User: The target is a bacterial YCII-related domain-containing protein.

Target sequence: MPQYAAIIYASDVDPTRPEAADLMKDYNEFGEGARAVIRGGAALYPTATATTVRVTGGKGGDLVTSDGPYAETKEALTGFYLLECADLDEAVKVAARIPGAWDGAIEVRPVVDFGQ

Starting nanobody: QVQLQESGGGLVQPGGSLRLSCAASGRTSNVLSMGWFRQAPGKGREFVASIGTIPDRTDYTDSVKGRFTISRDNAKNTMYLQMNNLKPEDTATYYCARVTLDYDGGVPIYAIHWGQGTQVTVSS

Predicted complex (target, then binder):
């Protein structure tokens, strides 16, 4: 059965804080309701915690790091799920139930399957 | 199972100080953040202060900024709220909270664990 990445772009808030209880409840409800198709996922801390890494000069070159996310956007990458769905139509319907879809967007992309 | 126990409440005059403690027992892994809430009679539970692990950032409701300081001692599995310059409006039952995250079959599930509460009374 195919897998799809559901990549969450939403408000850059910290969902791990006790003052974010409503957001936690919404994600818990999604997770429990979609448990049959979820195969993985992660919530990410806000972009202020990110470190962007580059290597200049190609392979074996100089390591360069900078604070913050690779792309500065109004809606930040806040997490993702891996969904096992029969097709894209099913994956899209599941993704619409992710809270990040309501005030942001979910990018749904097929996962490359190597025949295992 | 996580159990939380607050202590350090009491009766204090305006301008006084108290230090609240919140000791946790039981499972201590996967803790993301901790905080203090308070509830005055006839009102809803309101946020007071929180402390996270990544980043190790504190946040406060506006009415307590500069007067209250949240801190933690990971070795003792204990969180503190230092309350200075107390005012009658700070009178409430104070609850500690702890946020955990567990993955169950790859599904992230958040939980908020609450203590039993400790009474703080500030009276003139």
């Amino acid at each position: 059965m195919p897998q799809y990445a559901a990549i969450i772009y939403a408000s850059d808030v910290d969902p791990t804080r006790p003052e974010a209880a409503d957001l936690m409840k919404d994600y818990n409800e999604f997770g429990e309701g979609a448990r049959a198709v979820i195969r993985g996922g992660a919530a990410l801390y806000p972009t202020a915690t990110a470190t962007t890494v580059r290597v200049t000069g190609g392979k074996g070159g100089d390591l360069v790091t900078s604070d913050g996310p690779y792309a500065e956007t109004k809606e930040a990458l806040t997490g993702f799920y891996l969904l096992e769905c029969a097709d894209l139509d099913e994956a899209v319907k599941v993704a619409a139930r992710i809270p990040g879809a309501w005030d942001g967007a979910i990018e749904v992309r097929p996962v490359v399957d190597f025949g295992q | 199972q996580v159990q939380l126990q607050e202590s350090g409440g009491g009766l204090v005059q305006p301008g006084g100080s108290l230090r609240l403690s919140c000791a946790a027992s039981g499972r201590t892994s996967n803790v993301l953040s901790m905080g203090w809430f308070r509830q005055a009679p006839g009102k809803g539970r309101e946020f007071v202060a929180s402390i996270g692990t990544i980043p190790d950032r504190t946040d406060y409701t506006d009415s307590v900024k500069g007067r209250f300081t949240i801190s933690r001692d990971n070795a003792k599995n204990t969180m503190y709220l230092q309350m200075n310059n107390l005012k009658p409006e700070d009178t409430a039952t104070y609850y500690c909270a702890r946020v955990t995250l567990d993955y169950d079959g790859g599904v992230p599930i958040y939980a908020i664990h609450w203590g039993q509460g400790t009474q703080v009374t500030v009276s003139s």

Reply: All structures and effects on binding here are computed, not measured.

User: Numbering each chain sequentially, what does changing the nanobody's Gly52 to Leu do?

Reply: It is predicted to boost binding. Gly52, in CDR2, only grazes the target's Arg17, whereas leucine rests against Asp14. The pose shifts, bringing the binder's Leu32 from Thr16 onto Pro15 and Tyr45, so the benefit may include this resettling. Leu52 is carried forward.

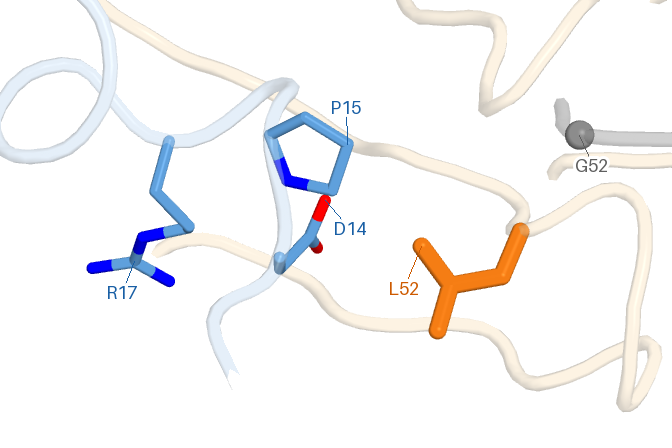
Gly52 to Leu near Asp14, Pro15 and Arg17, with the old residue gray, the new orange and the target blue. Dashes in these pictures mark polar contacts in a single prediction; the discussion ignores those that don't recur across predictions.

User: What about Ile54 to Pro, Pro55 to Gly and Val99 to His?

Reply: This variant is a poorer predicted binder than the best design so far. In CDR2, Pro54 keeps the target's Tyr45 but loses Thr49, and Gly55 gives up Pro46, Ala48 and Thr49. In CDR3, His99 trades Pro15 and Met24 for Thr16, possibly sacrificing useful nonpolar contact.

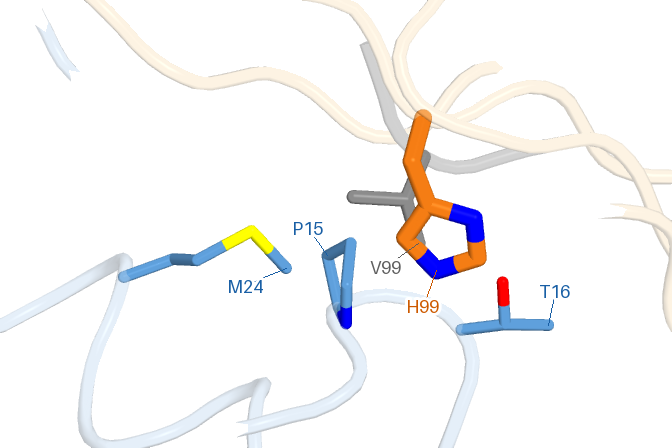
Val99 to His beside the target's Pro15, Thr16 and Met24.

User: And Tyr103 to Val, Ile109 to Thr and Tyr110 to Leu, all in CDR3?

Reply: They are predicted to diminish binding greatly, leaving no reliable pose. Ile109 had little contact, but Tyr103 lay against the target's Ala42 and hydrogen-bonded to Ala43's backbone, while Tyr110 covered Met24 and Tyr27. Smaller aliphatic side chains may not replace those rings.

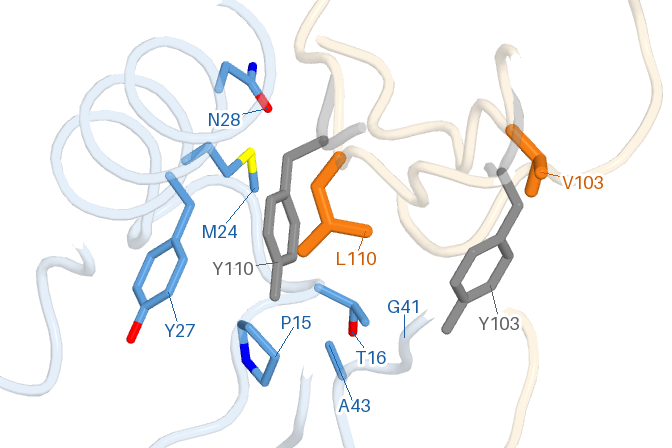
Tyr110 to Leu and Tyr103 to Val near the target's Met24, Tyr27 and Ala43.

User: How do Leu52 to Phe, Tyr103 to Ser and Ile109 to Val fare?

Reply: They are predicted to be strongly deleterious, with no dependable binding position. Serine keeps a hydroxyl but is probably too short to reach the target's Ala43, and phenylalanine may fit poorly against Asp14.

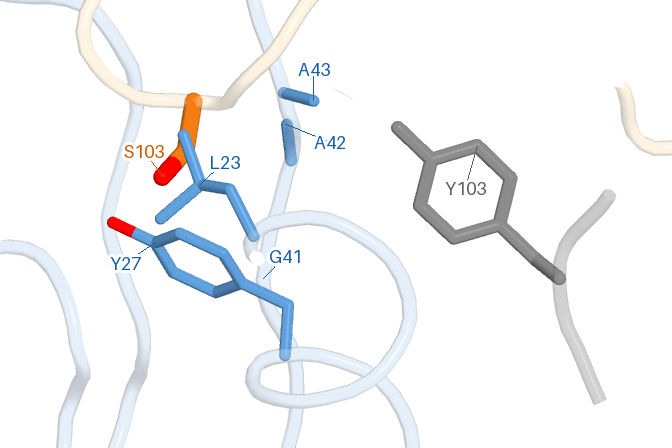
Tyr103 to Ser, overlaid on the earlier pose, near the target's Ala42 and Ala43.

User: What of Tyr103 to Trp, Gly105 to Val and Tyr110 to Ile?

Reply: The complex is predicted to be greatly destabilized, and its arrangement is uncertain. Tryptophan is aromatic but lacks tyrosine's hydroxyl, isoleucine removes the ring beside the target's Met24, and valine could restrict the loop near Arg35.

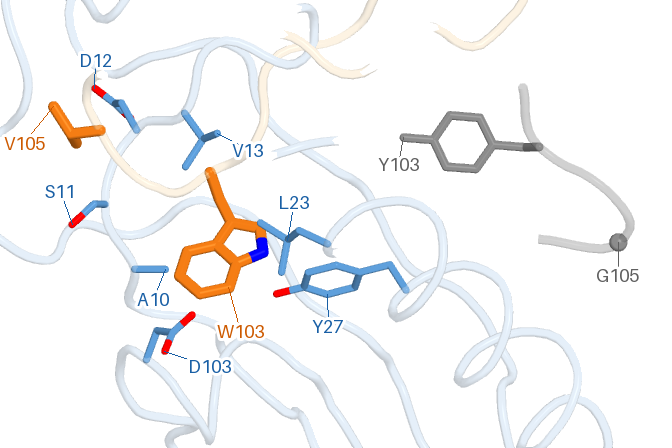
Tyr103 to Trp and Gly105 to Val, overlaid on the earlier pose, near the target's Asp12 and Tyr27.

User: And Leu101 to Ala, Tyr103 to Arg and Gly105 to Asp?

Reply: This is a far poorer predicted binder, without a credible pose. Leu101 and Gly105 only brushed the target, so suspicion falls on replacing the ring beside its Ala42 with a flexible, charged chain.

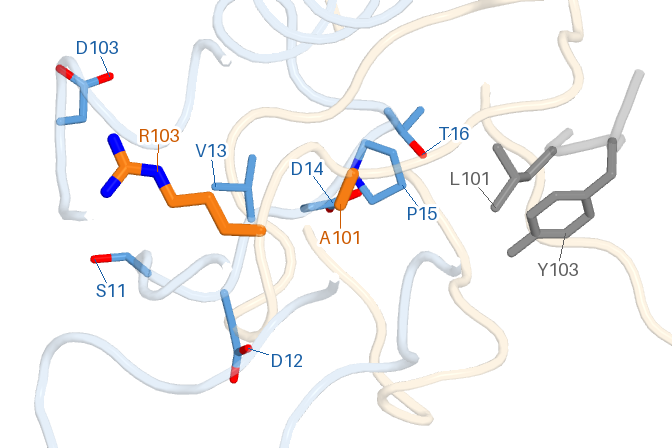
Tyr103 to Arg and Leu101 to Ala, overlaid on the earlier pose, near the target's Asp12 and Asp14.

User: What happens with Met34 to Thr, Asp59 to Lys and Asp104 to Tyr?

Reply: Predicted binding diminishes sharply and the pose moves. CDR1's Met34 had little contact to lose, but two salt bridges disappear: CDR2's Asp59 with the target's Arg17, and CDR3's Asp104 with Arg35. Tyr104 retains only the backbone hydrogen bond, suggesting that these arginines favor acidic partners.

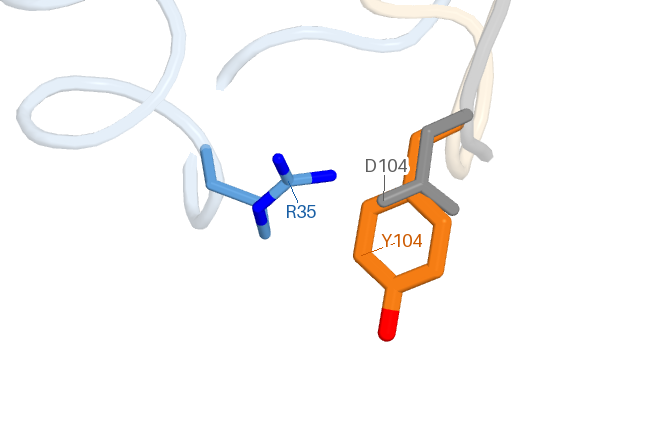
Asp104 to Tyr beside the target's Arg35.

User: How about Ser33 to Phe, Ser50 to Glu and Pro108 to Val?

Reply: They are predicted to be deleterious. The serines, in CDR1 and CDR2, lose hydrogen bonds to the target's Thr16 and Asp14 respectively, and Val108 in CDR3 loosens proline's contact with Tyr81. Phe33 reaches Pro18 and Glu50 pairs with Arg17, apparently without compensating.

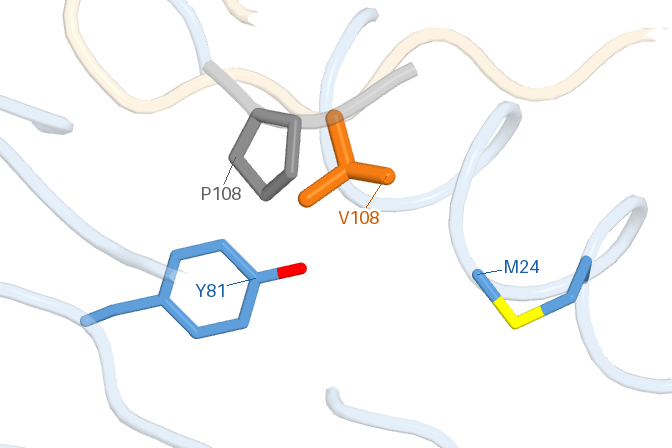
Pro108 to Val near the target's Met24 and Tyr81.

User: And Ser33 to Val, Gly35 to Lys and Ile109 to Leu?

Reply: The variant is a poorer predicted binder. Val33 exchanges its hydrogen bond for packing against the target's Pro15 and Thr16, Lys35 finds little contact, and Leu109 settles against Asn28 and Glu32. These contacts do not clearly explain the decline.

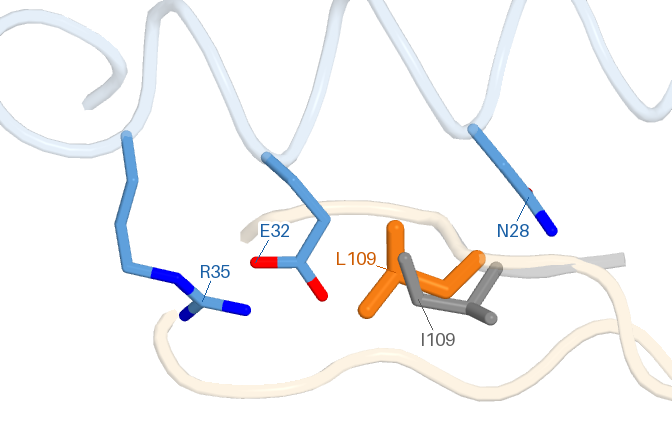
Ile109 to Leu near the target's Asn28, Glu32 and Arg35.

User: What do Ser33 to Tyr, Ile54 to Trp and Val107 to Trp do?

Reply: They are predicted to destabilize the complex severely, and no convincing pose emerges. Val107, in CDR3, nestled among the target's Gly31, Arg35 and Ile38, where tryptophan may be too large. The other rings could crowd Thr16 and Tyr45.

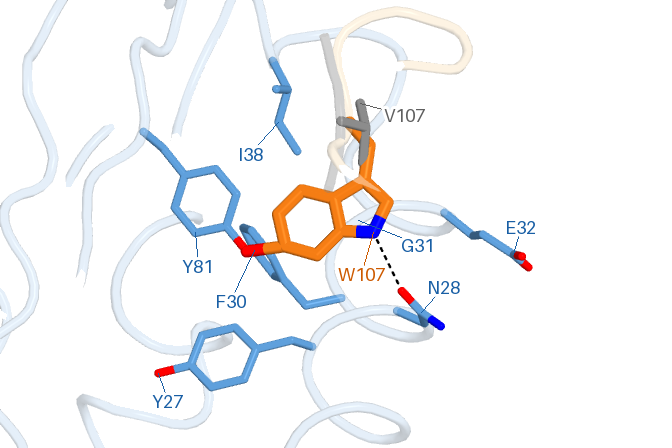
Val107 to Trp near the target's Gly31, Ile38 and Tyr81.

User: What about Leu32 to Ile, Ile54 to Pro and Gly105 to Asp?

Reply: Together they are predicted to be neutral, and are not kept. Ile32 still meets the target's Pro15 and Tyr45, and Pro54 still meets Tyr45 and Thr49, as suits nonpolar substitutes. Asp105, like glycine, hardly engages Arg35.

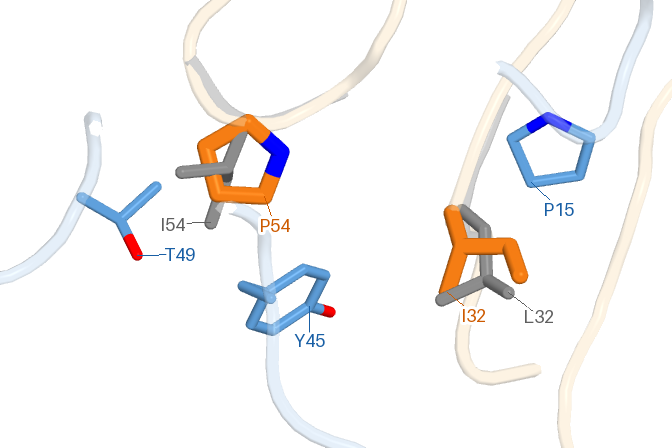
Ile54 to Pro and Leu32 to Ile near the target's Pro15, Tyr45 and Thr49.

User: And Ser33 to Gly, Pro55 to Gly and Tyr110 to Trp?

Reply: This variant is predicted to boost binding and becomes the best design so far. Trp110 keeps the target's Met24 and the backbone hydrogen bond to Asn28, and packs against Asn28 and Ala43 instead of Tyr27. The glycines surrender contacts, but the binder's Ser50 now hydrogen-bonds to Thr16, Leu52 reaches Pro46 and Arg57 reaches Ala48. Both the broader ring and the resettled loops may contribute.

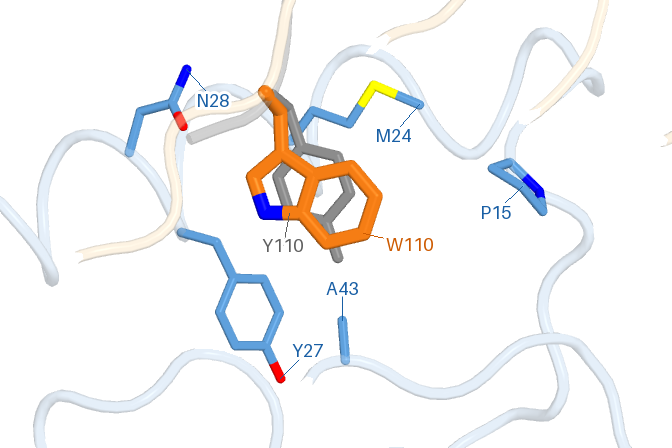
Tyr110 to Trp among the target's Met24, Tyr27, Asn28 and Ala43.

User: From there, what do Leu32 to Ile, Tyr103 to Arg and Pro108 to Ile do?

Reply: They are predicted to be highly deleterious, with no trustworthy pose. Ile32 was tolerated earlier, which points toward losing Tyr103 beside the target's Ala43, Pro108 against Tyr81, or both.

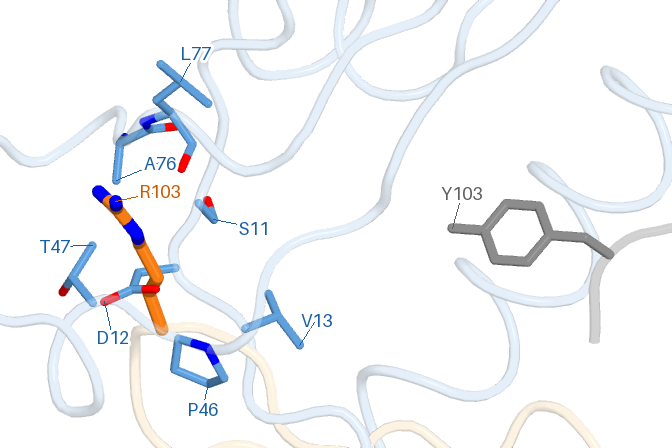
Tyr103 to Arg, overlaid on the earlier pose, near the target's Val13 and Pro46.

User: And Leu32 to Ile, Ile54 to Pro and Arg57 to Lys?

Reply: Predicted binding is essentially unchanged, so none is adopted. Ile32 and Pro54 both hold the target's Tyr45, with Ile32 adding a backbone hydrogen bond, while Lys57 eases away from Ala48. The binder's Tyr103 loses its hydrogen bond to Ala43, so that bond alone seems dispensable.

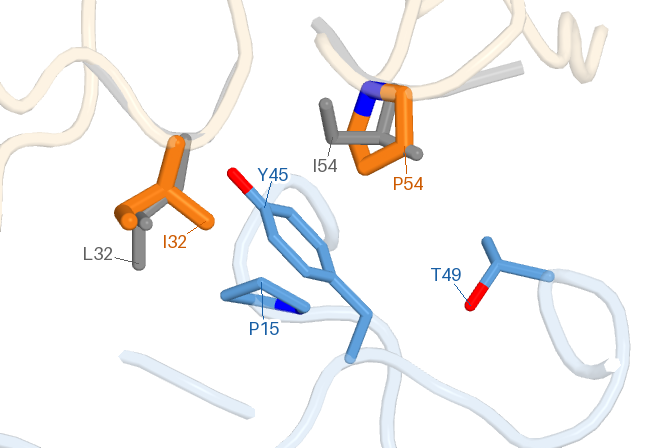
Leu32 to Ile and Ile54 to Pro beside the target's Pro15, Tyr45 and Thr49.

User: What does Pro108 to Ile do alone?

Reply: It is predicted to diminish binding. Isoleucine leaves the target's Tyr81 for Ala42, and the binder's Leu52 loses Asp14. Proline's compact ring probably suits the aromatic Tyr81 and may also hold CDR3 in shape.

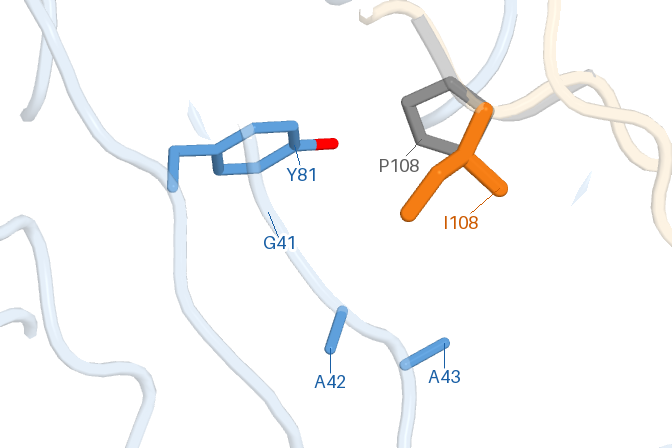
Pro108 to Ile near the target's Ala42 and Tyr81.

User: How do Gly33 to Tyr, Leu52 to Arg and Tyr103 to Lys fare?

Reply: The result is a much poorer predicted binder that cannot be placed reliably. Tyr33 adds bulk near the target's Thr16, Arg52 puts charge where leucine met Pro15 and Pro46, and Lys103 removes the ring beside Ala43. Any could be responsible.

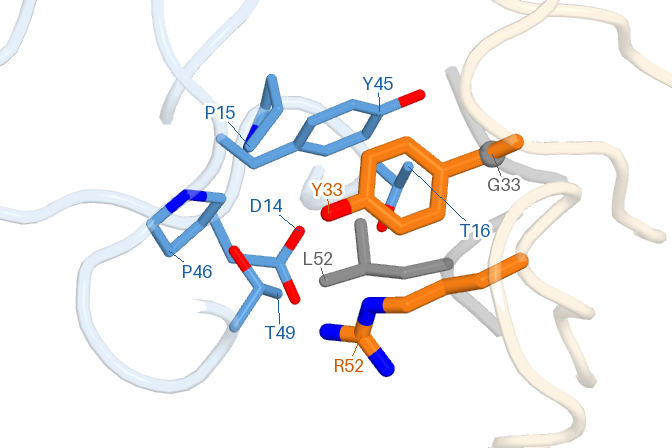
Leu52 to Arg and Gly33 to Tyr near the target's Asp14, Pro15, Thr16 and Pro46.

User: What of Leu32 to Ile, Pro108 to Lys and Trp110 to Tyr?

Reply: They are predicted to destabilize the complex greatly, leaving the pose unresolved. Ile32 and Tyr110 have both appeared in well-defined complexes, so the likeliest cause is a charged lysine replacing proline against the target's Tyr81.

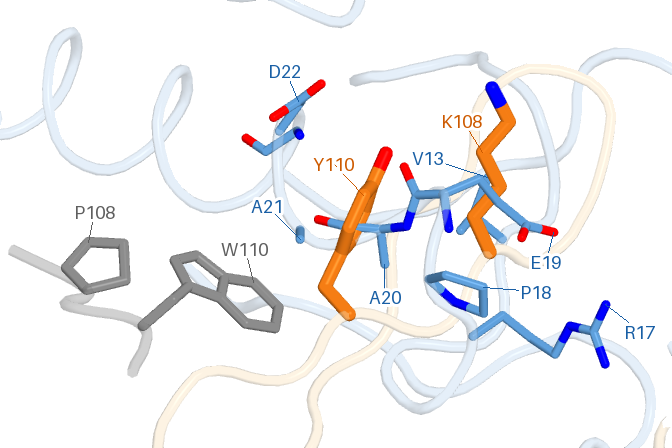
Trp110 to Tyr and Pro108 to Lys, overlaid on the earlier pose, near the target's Pro18 and Leu23.

User: And Leu52 to Ile, Asp59 to Glu and Gly106 to Arg?

Reply: Binding is predicted to diminish greatly. Ile52 keeps the target's Asp14 but trades Pro15 and Pro46 for Tyr45. Glu59 loses the Arg17 salt bridge despite keeping its charge, so length may matter, and Arg106 in CDR3 lies against the like-charged Arg39.

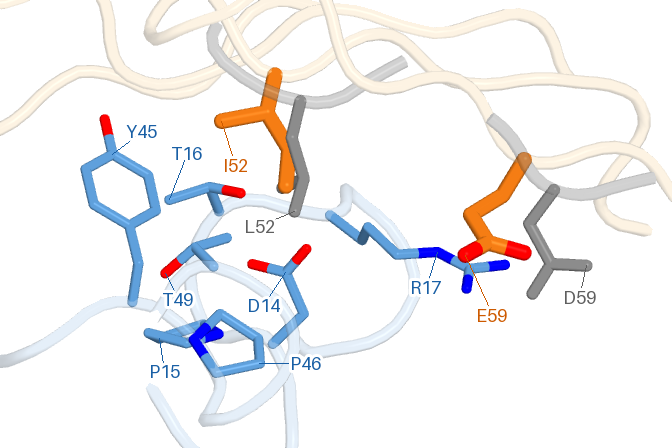
Leu52 to Ile and Asp59 to Glu near the target's Asp14, Arg17 and Tyr45.

User: Which design is best overall, and what does this target want?

Reply: The best combines Gly52 to Leu, Ser33 to Gly, Pro55 to Gly and Tyr110 to Trp, and is a far better predicted binder than the start.

Its sequence: QVQLQESGGGLVQPGGSLRLSCAASGRTSNVLGMGWFRQAPGKGREFVASILTIGDRTDYTDSVKGRFTISRDNAKNTMYLQMNNLKPEDTATYYCARVTLDYDGGVPIWAIHWGQGTQVTVSS

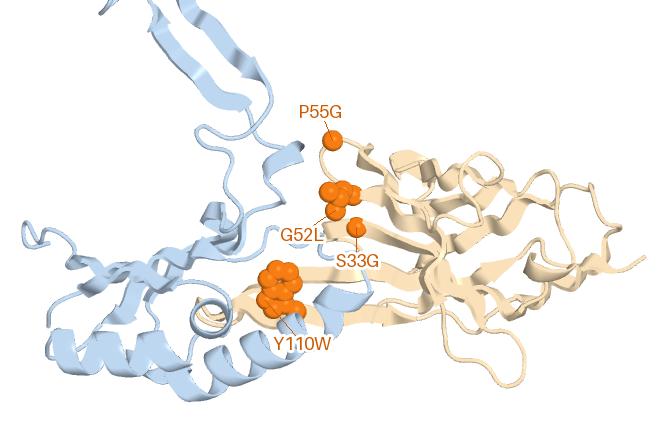
The final complex, with the target pale blue, the binder pale orange and changed side chains as orange spheres.

The predictions favor leucine at binder position 52 against the target's Asp14, Pro15 and Pro46, and proline at 108 against Tyr81; single changes support both. Combined changes suggest tryptophan at 110 over Met24 and Asn28, tyrosine at 103 beside Ala43, and aspartates at 59 and 104 facing Arg17 and Arg35. Positions 32 and 54 accept some nonpolar alternatives around Tyr45, while 99 and 107 appear suited to compact valines.

The predictions argue against bulky rings at 33 or 107, replacing Pro108 and disturbing either salt bridge. Every variant replacing Tyr103 also loses a reliable pose, although that change never comes alone.